Researcher: A lone tyrosine stands out in a loop of the binding site on our target, a helix-turn-helix domain-containing protein from Streptococcus suis.

The target: MALGNKEIMAENIKYFMDKKGVDRNQLCADLDLKYMTVSDWINAKSYPRIDKIELLANYFGVSKSDLVEPRNSPTKEHPSTIDLSNLRERVVLFDGKPLSDEDVEKITKIIELSLEVSASEDK

The starting 94-residue minibinder: GPLPEDEMSEEEQEIYIERVKIERLAELLAILLIRARASPMPGALRRVINLIDRLLAVIRARRAGGSSRRSRRRRMRRLDRIAREVAALMRELQ

Modeller: Every structure and binding effect here is predicted, not measured. Mutated residues are always the binder's, and the partners they touch are the target's.

Researcher: The first trial combines Q13I in helix 1 with A87G and M90L in helix 3. The original residues rest against Y47, P74 and H78, respectively. Is this bad news for binding?

Modeller: No, predicted binding rises, making this the incumbent, our best design so far. I13 touches N5 as well as Y47, while both helix 3 contacts fade. Isoleucine's broader packing may help, but no mutation is isolated.

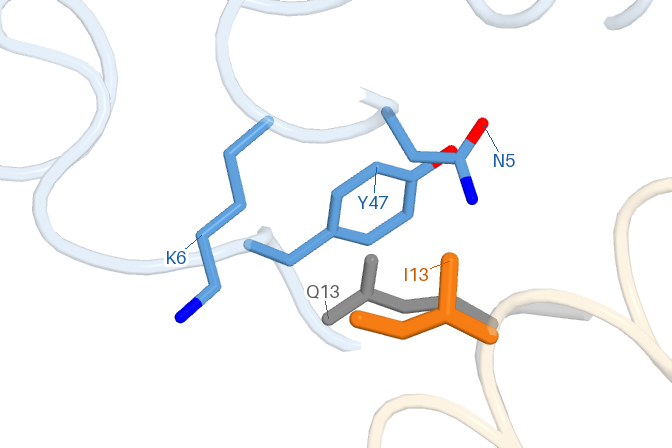
Q13I beside N5, K6 and Y47, with the old side chain gray, the new one orange and target residues blue. Here and below, any dashes link polar atoms that lie close in one sampled model; the text follows the consensus of the predictions, so the two can differ.

Researcher: Next come L3Q, P4Y and E23L. In the opening loop, L3 grazes T37 and P4 has no regular partner. Helix 1's E23 forms a salt bridge with K64 and a hydrogen bond to S118. Improvement or liability?

Modeller: A predicted liability. Neither loop residue engages, and L23 lies against S114. Losing the glutamate's polar bonds is a likely cost.

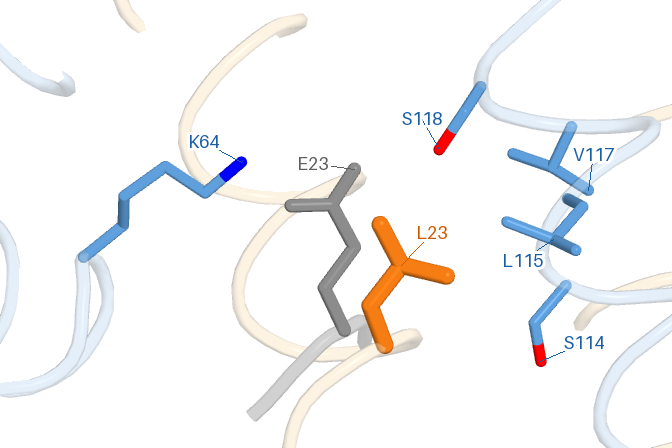
E23L near target K64, S114 and S118.

Researcher: E23D shortens that same glutamate, while K21M replaces a helix 1 lysine touching E69. Is the effect on affinity positive, negative or null?

Modeller: Negative, as modelled. M21 still touches E69, and D23 hydrogen-bonds to S114 and S118 but misses K64. Poorer charge pairing may outweigh packing gained elsewhere.

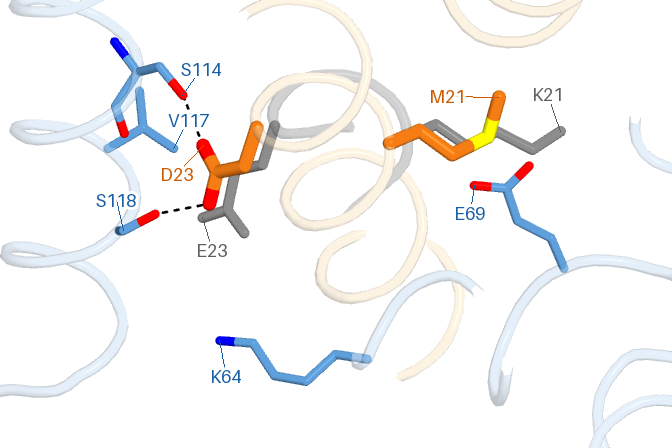
E23D and K21M with target K64, E69, S114 and S118.

Researcher: Take R37L with A64S. In helix 1, R37 touches L99 and hydrogen-bonds to P98's backbone; helix 2's A64 has no partner. Does this bind more tightly than the incumbent?

Modeller: No, predicted binding is essentially unchanged, so the incumbent stays. The binder shifts, and L37 meets V91 and F94. New hydrophobic packing may offset the lost bond.

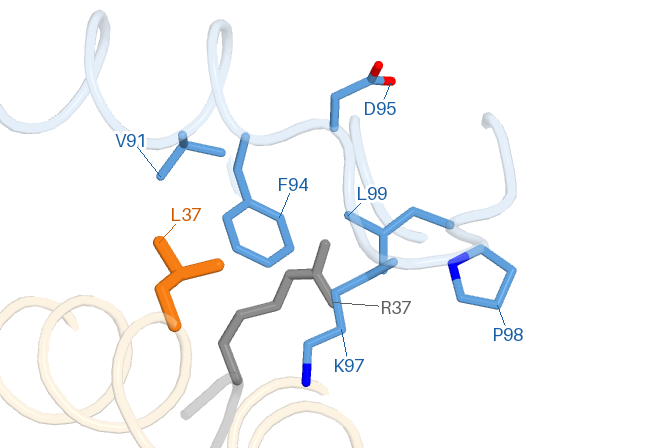
R37L among target V91, F94, P98 and L99.

Researcher: In helix 1, Y16 sits against I50 and I53, and A30 just reaches L87. Predict how Y16W with A30F affects complex formation.

Modeller: It is predicted to be disfavoured. W16 adds K64, and F30 presses on L87, V91 and I107. Extra contacts don't explain a loss, though either ring might be too bulky.

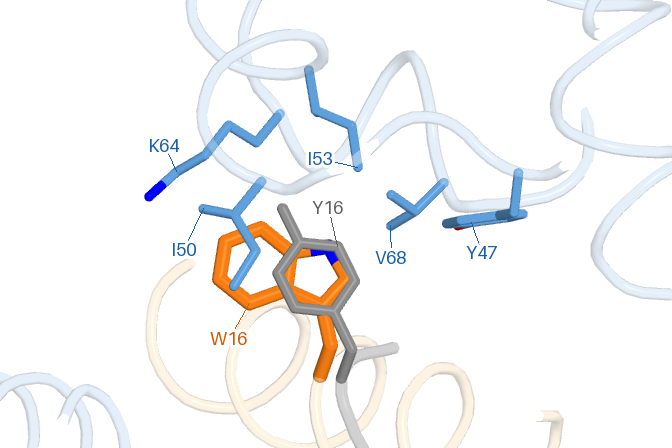
Y16W beside target I50, I53 and K64.

Researcher: I59V trims a helix 2 residue lying on L113. Would it outcompete the incumbent?

Modeller: Plausibly not; they look evenly matched in the prediction, and isoleucine stays. Valine still reaches L113, so the missing carbon seems dispensable.

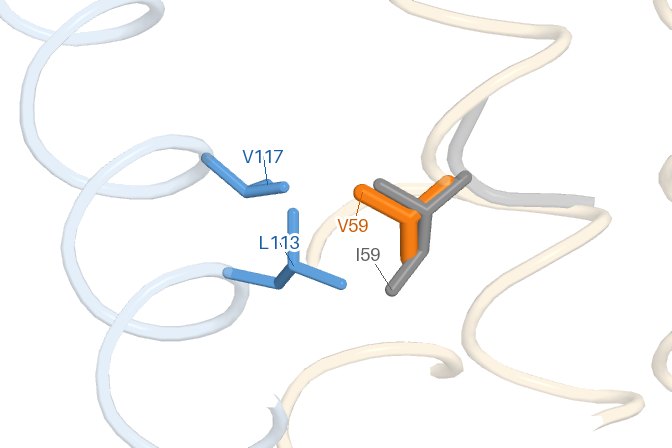
I59V with target L113 and V117.

Researcher: Now L3I, R19T and I59M. L3 brushes T37 and I59 meets L113. Helix 1's R19 touches V117, bonds to S118's backbone and pairs with E121, but lies near the positive K64. Bad news?

Modeller: Neutral news for predicted binding, and nothing is kept. I3 is unengaged, T19 only skims S118, and M59 retains L113. The binder shifts and its R46 pairs with target D103, which may compensate, as may relief from K64's like charge.

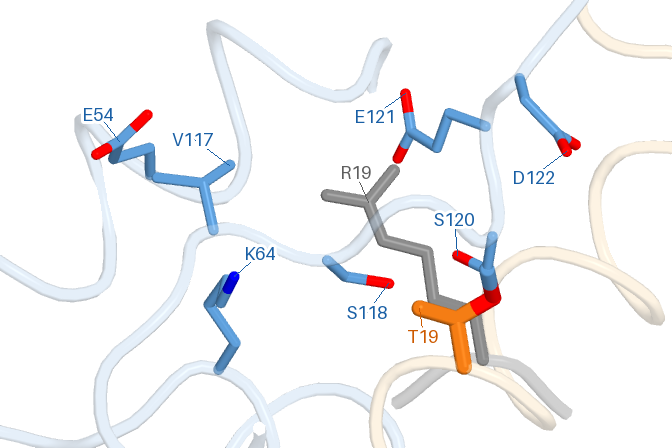
R19T near target K64, V117, S118 and E121.

Researcher: L28K replaces a helix 1 leucine resting on T75. Does it improve binding, or is it a liability?

Modeller: A liability in the prediction. K28 keeps T75, adds S80 and bonds to H78's backbone. Binder R24 changes polar partners, while binder M8 and I17 lose Y47 and V68, respectively. That lost packing may outweigh the new bonds.

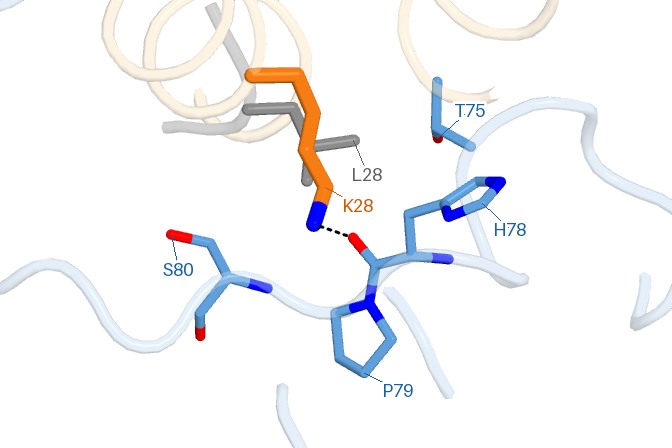
L28K beside target T75, H78 and S80.

Researcher: L3N comes with I17D. L3 grazes T37, and helix 1's I17 nestles against N5 and V68. Positive, negative or null?

Modeller: Strongly negative for predicted affinity. N3 has no lasting contact, D17 hardly reaches either partner, and nearby helix 1 contacts loosen. A charge beside the hydrophobic V68 probably pays heavily for shedding water, though the mutations aren't separated.

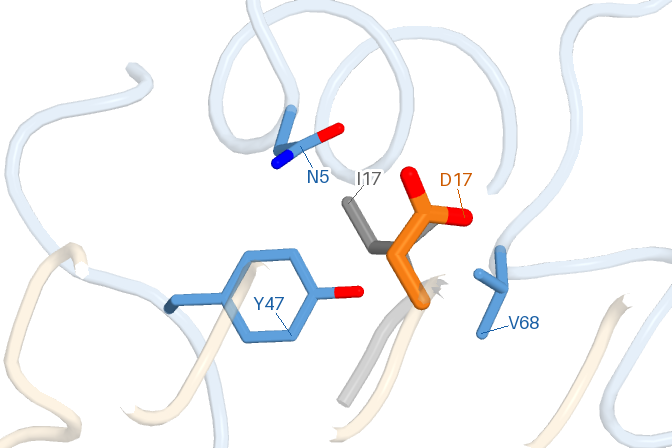
I17D among target N5, Y47 and V68.

Researcher: What about D6P with K21R? Loop residue D6 currently has no stable partner, and K21 touches E69. Tighter than the incumbent?

Modeller: Yes, it is predicted to bind more tightly, and both mutations carry forward. P6's backbone hydrogen-bonds to R49, and R21 adds a salt bridge with E69. Proline may steady the loop, and arginine may reach the acid better; either could account for the gain.

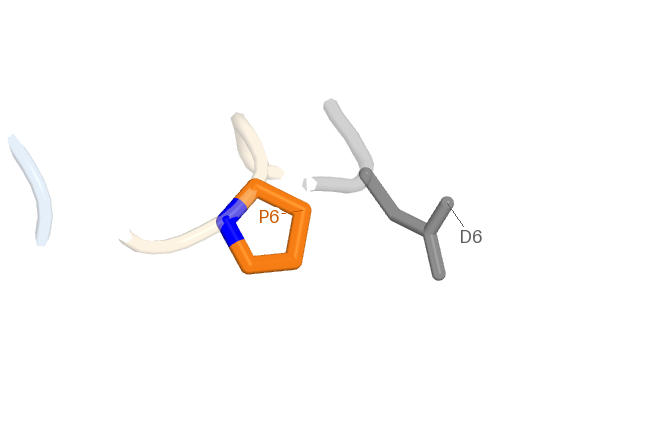
D6P, with no target residue close enough to draw.

Researcher: I13 touches N5 and Y47. Predict the outcome of I13L.

Modeller: Complex formation is predicted to be disfavoured. Leucine keeps both partners, so local contacts don't explain it. Binder M8 trades R49 for I50, and binder R24 loses its bond to H78's backbone, suggesting that different branching disturbs the wider fit.

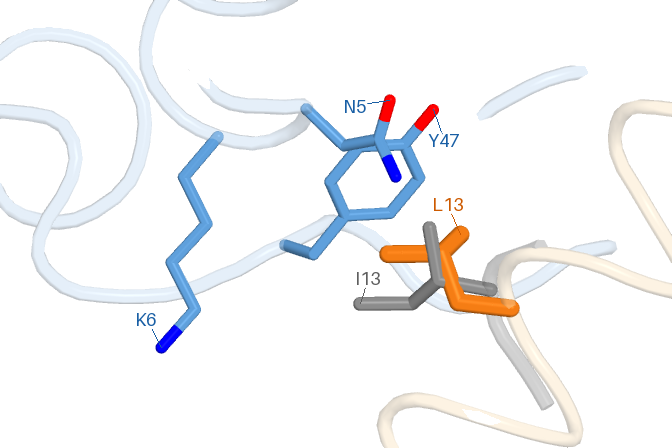
I13L beside target N5, K6 and Y47.

Researcher: Consider Y16F, I17L and R62G. Y16 meets I50 and I53, I17 meets N5 and V68, and helix 2's R62 touches V117 and pairs with E121. Would this outcompete the incumbent?

Modeller: No, it is expected to lose by a wide margin. F16 and L17 keep those partners, but G62 loses both. Glycine may also weaken the helix, although the subtler mutations could share the blame.

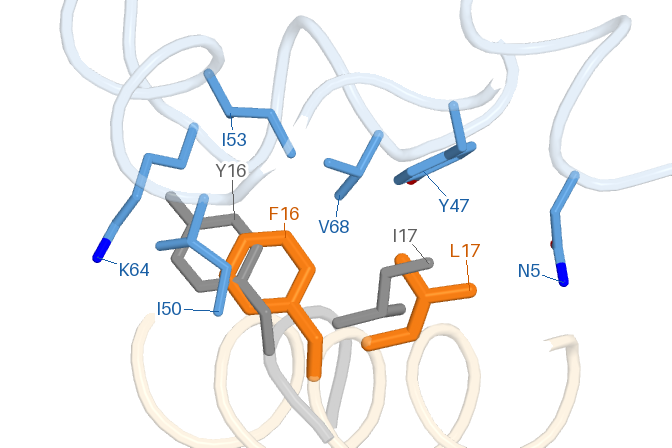
Y16F and I17L with target N5, I50, I53 and V68.

Researcher: D53R reverses a helix 2 charge that has no consistent partner. Is that bad news?

Modeller: No, the prediction is neutral, and aspartate stays. Arginine finds no partner either, which is probably why.

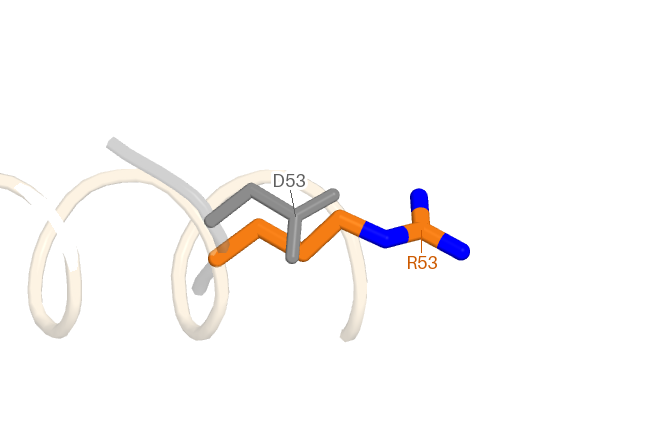
D53R, with no target residue near enough to show.

Researcher: L25Y replaces a helix 1 leucine that only brushes T75. Improvement or liability?

Modeller: It improves predicted binding and joins the incumbent. Y25 lies against E69 and T75 and hydrogen-bonds to E69. Tyrosine seems to suit this polar loop, offering a ring for packing and a hydroxyl for the acid.

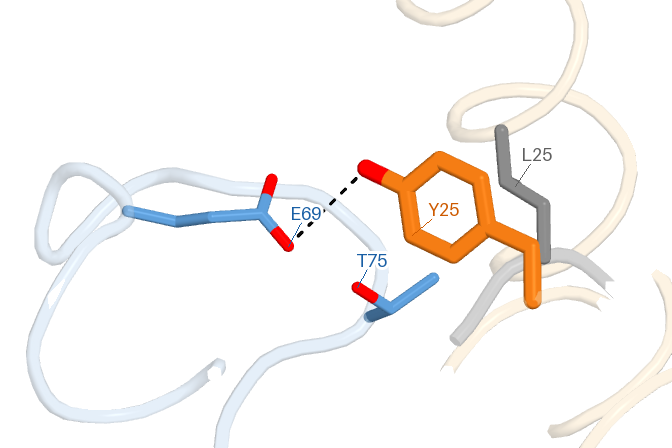
L25Y beside target E69 and T75.

Researcher: A30L enlarges the alanine that just reaches L87. Positive, negative or null?

Modeller: Null, as computed, so alanine remains. L30 contacts L87 and I111, but filling this space apparently adds little.

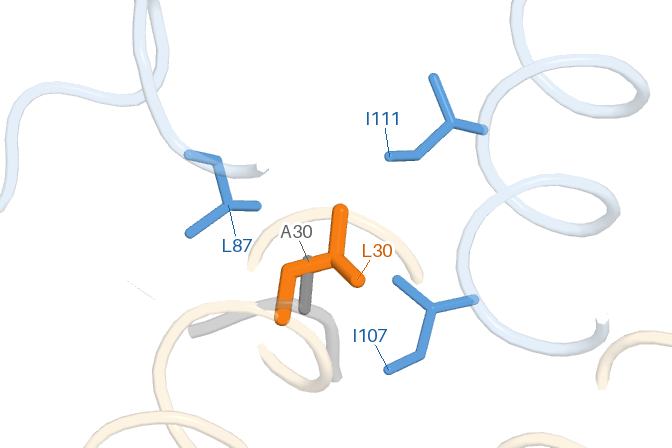
A30L among target L87, I107 and I111.

Researcher: E7Q comes with A26R. Loop residue E7 skims S46 and R49, and helix 1's A26 skims I110 and S114. Does this bind more tightly?

Modeller: No, modelled binding is essentially unchanged, and neither is kept. Q7 grazes S46, and R26 bonds to L113's backbone. Losses elsewhere, including binder E23's bond to S118, may cancel that gain.

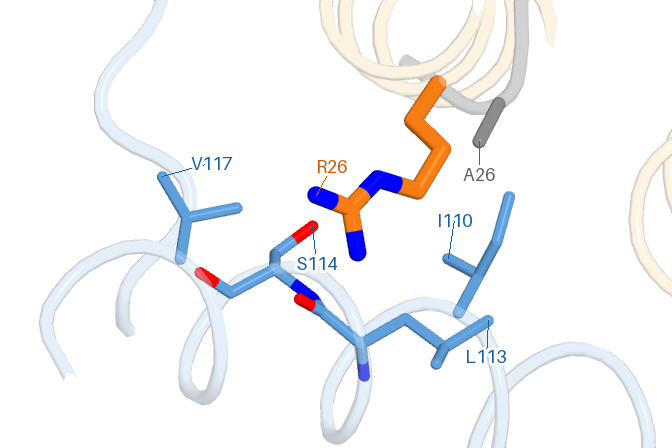
A26R near target I110, L113 and S114.

Researcher: Predict R19S with L45V. R19 now lies along V117, S118 and E121 and pairs with D122; helix 2's L45 has no regular partner.

Modeller: Complex formation is predicted to be unaffected, so the incumbent stands. Neither new residue holds a contact. As with R19T, the arginine seems less important than its contacts suggest.

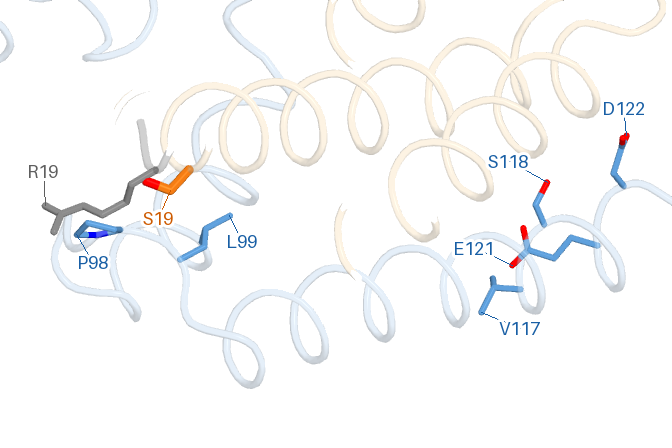
R19S with target V117, S118, E121 and D122.

Researcher: Which design is best overall?

Modeller: The one carrying D6P, Q13I, K21R, L25Y, A87G and M90L. Its predicted binding is far better than the starting design's, and its interface is modelled with confidence.

Its sequence: GPLPEPEMSEEEIEIYIERVRIERYAELLAILLIRARASPMPGALRRVINLIDRLLAVIRARRAGGSSRRSRRRRMRRLDRIAREVGALLRELQ

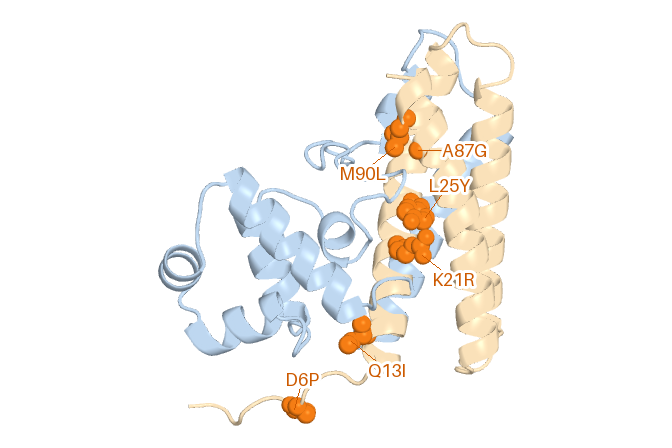
The whole final complex, with the target pale blue, the binder pale orange and side chains that differ from the start as orange spheres.

Researcher: So what does this target want from a binder?

Modeller: The predictions favor a closely fitted hydrophobic face on helix 1: I13 against target N5 and Y47, Y16 against I50 and I53, and I17 against V68. Around it they favor polar groups with enough reach: Y25 and R21 for target E69, E23 near K64 and S118, and helix 2's R62 for E121. Proline appears to suit loop position 6, and leucine position 28. Among these, only positions 13, 25 and 28 have support from single mutations.

Binder positions 19, 26, 37, 53 and 59 tolerate the substitutions tried, as position 30 does leucine. The predictions argue against leucine at 13 and lysine at 28 and, less certainly, against aspartate at 17, glycine at 62, replacing E23, or bulkier rings at 16 and 30 together. Added contacts alone do not ensure better predicted binding.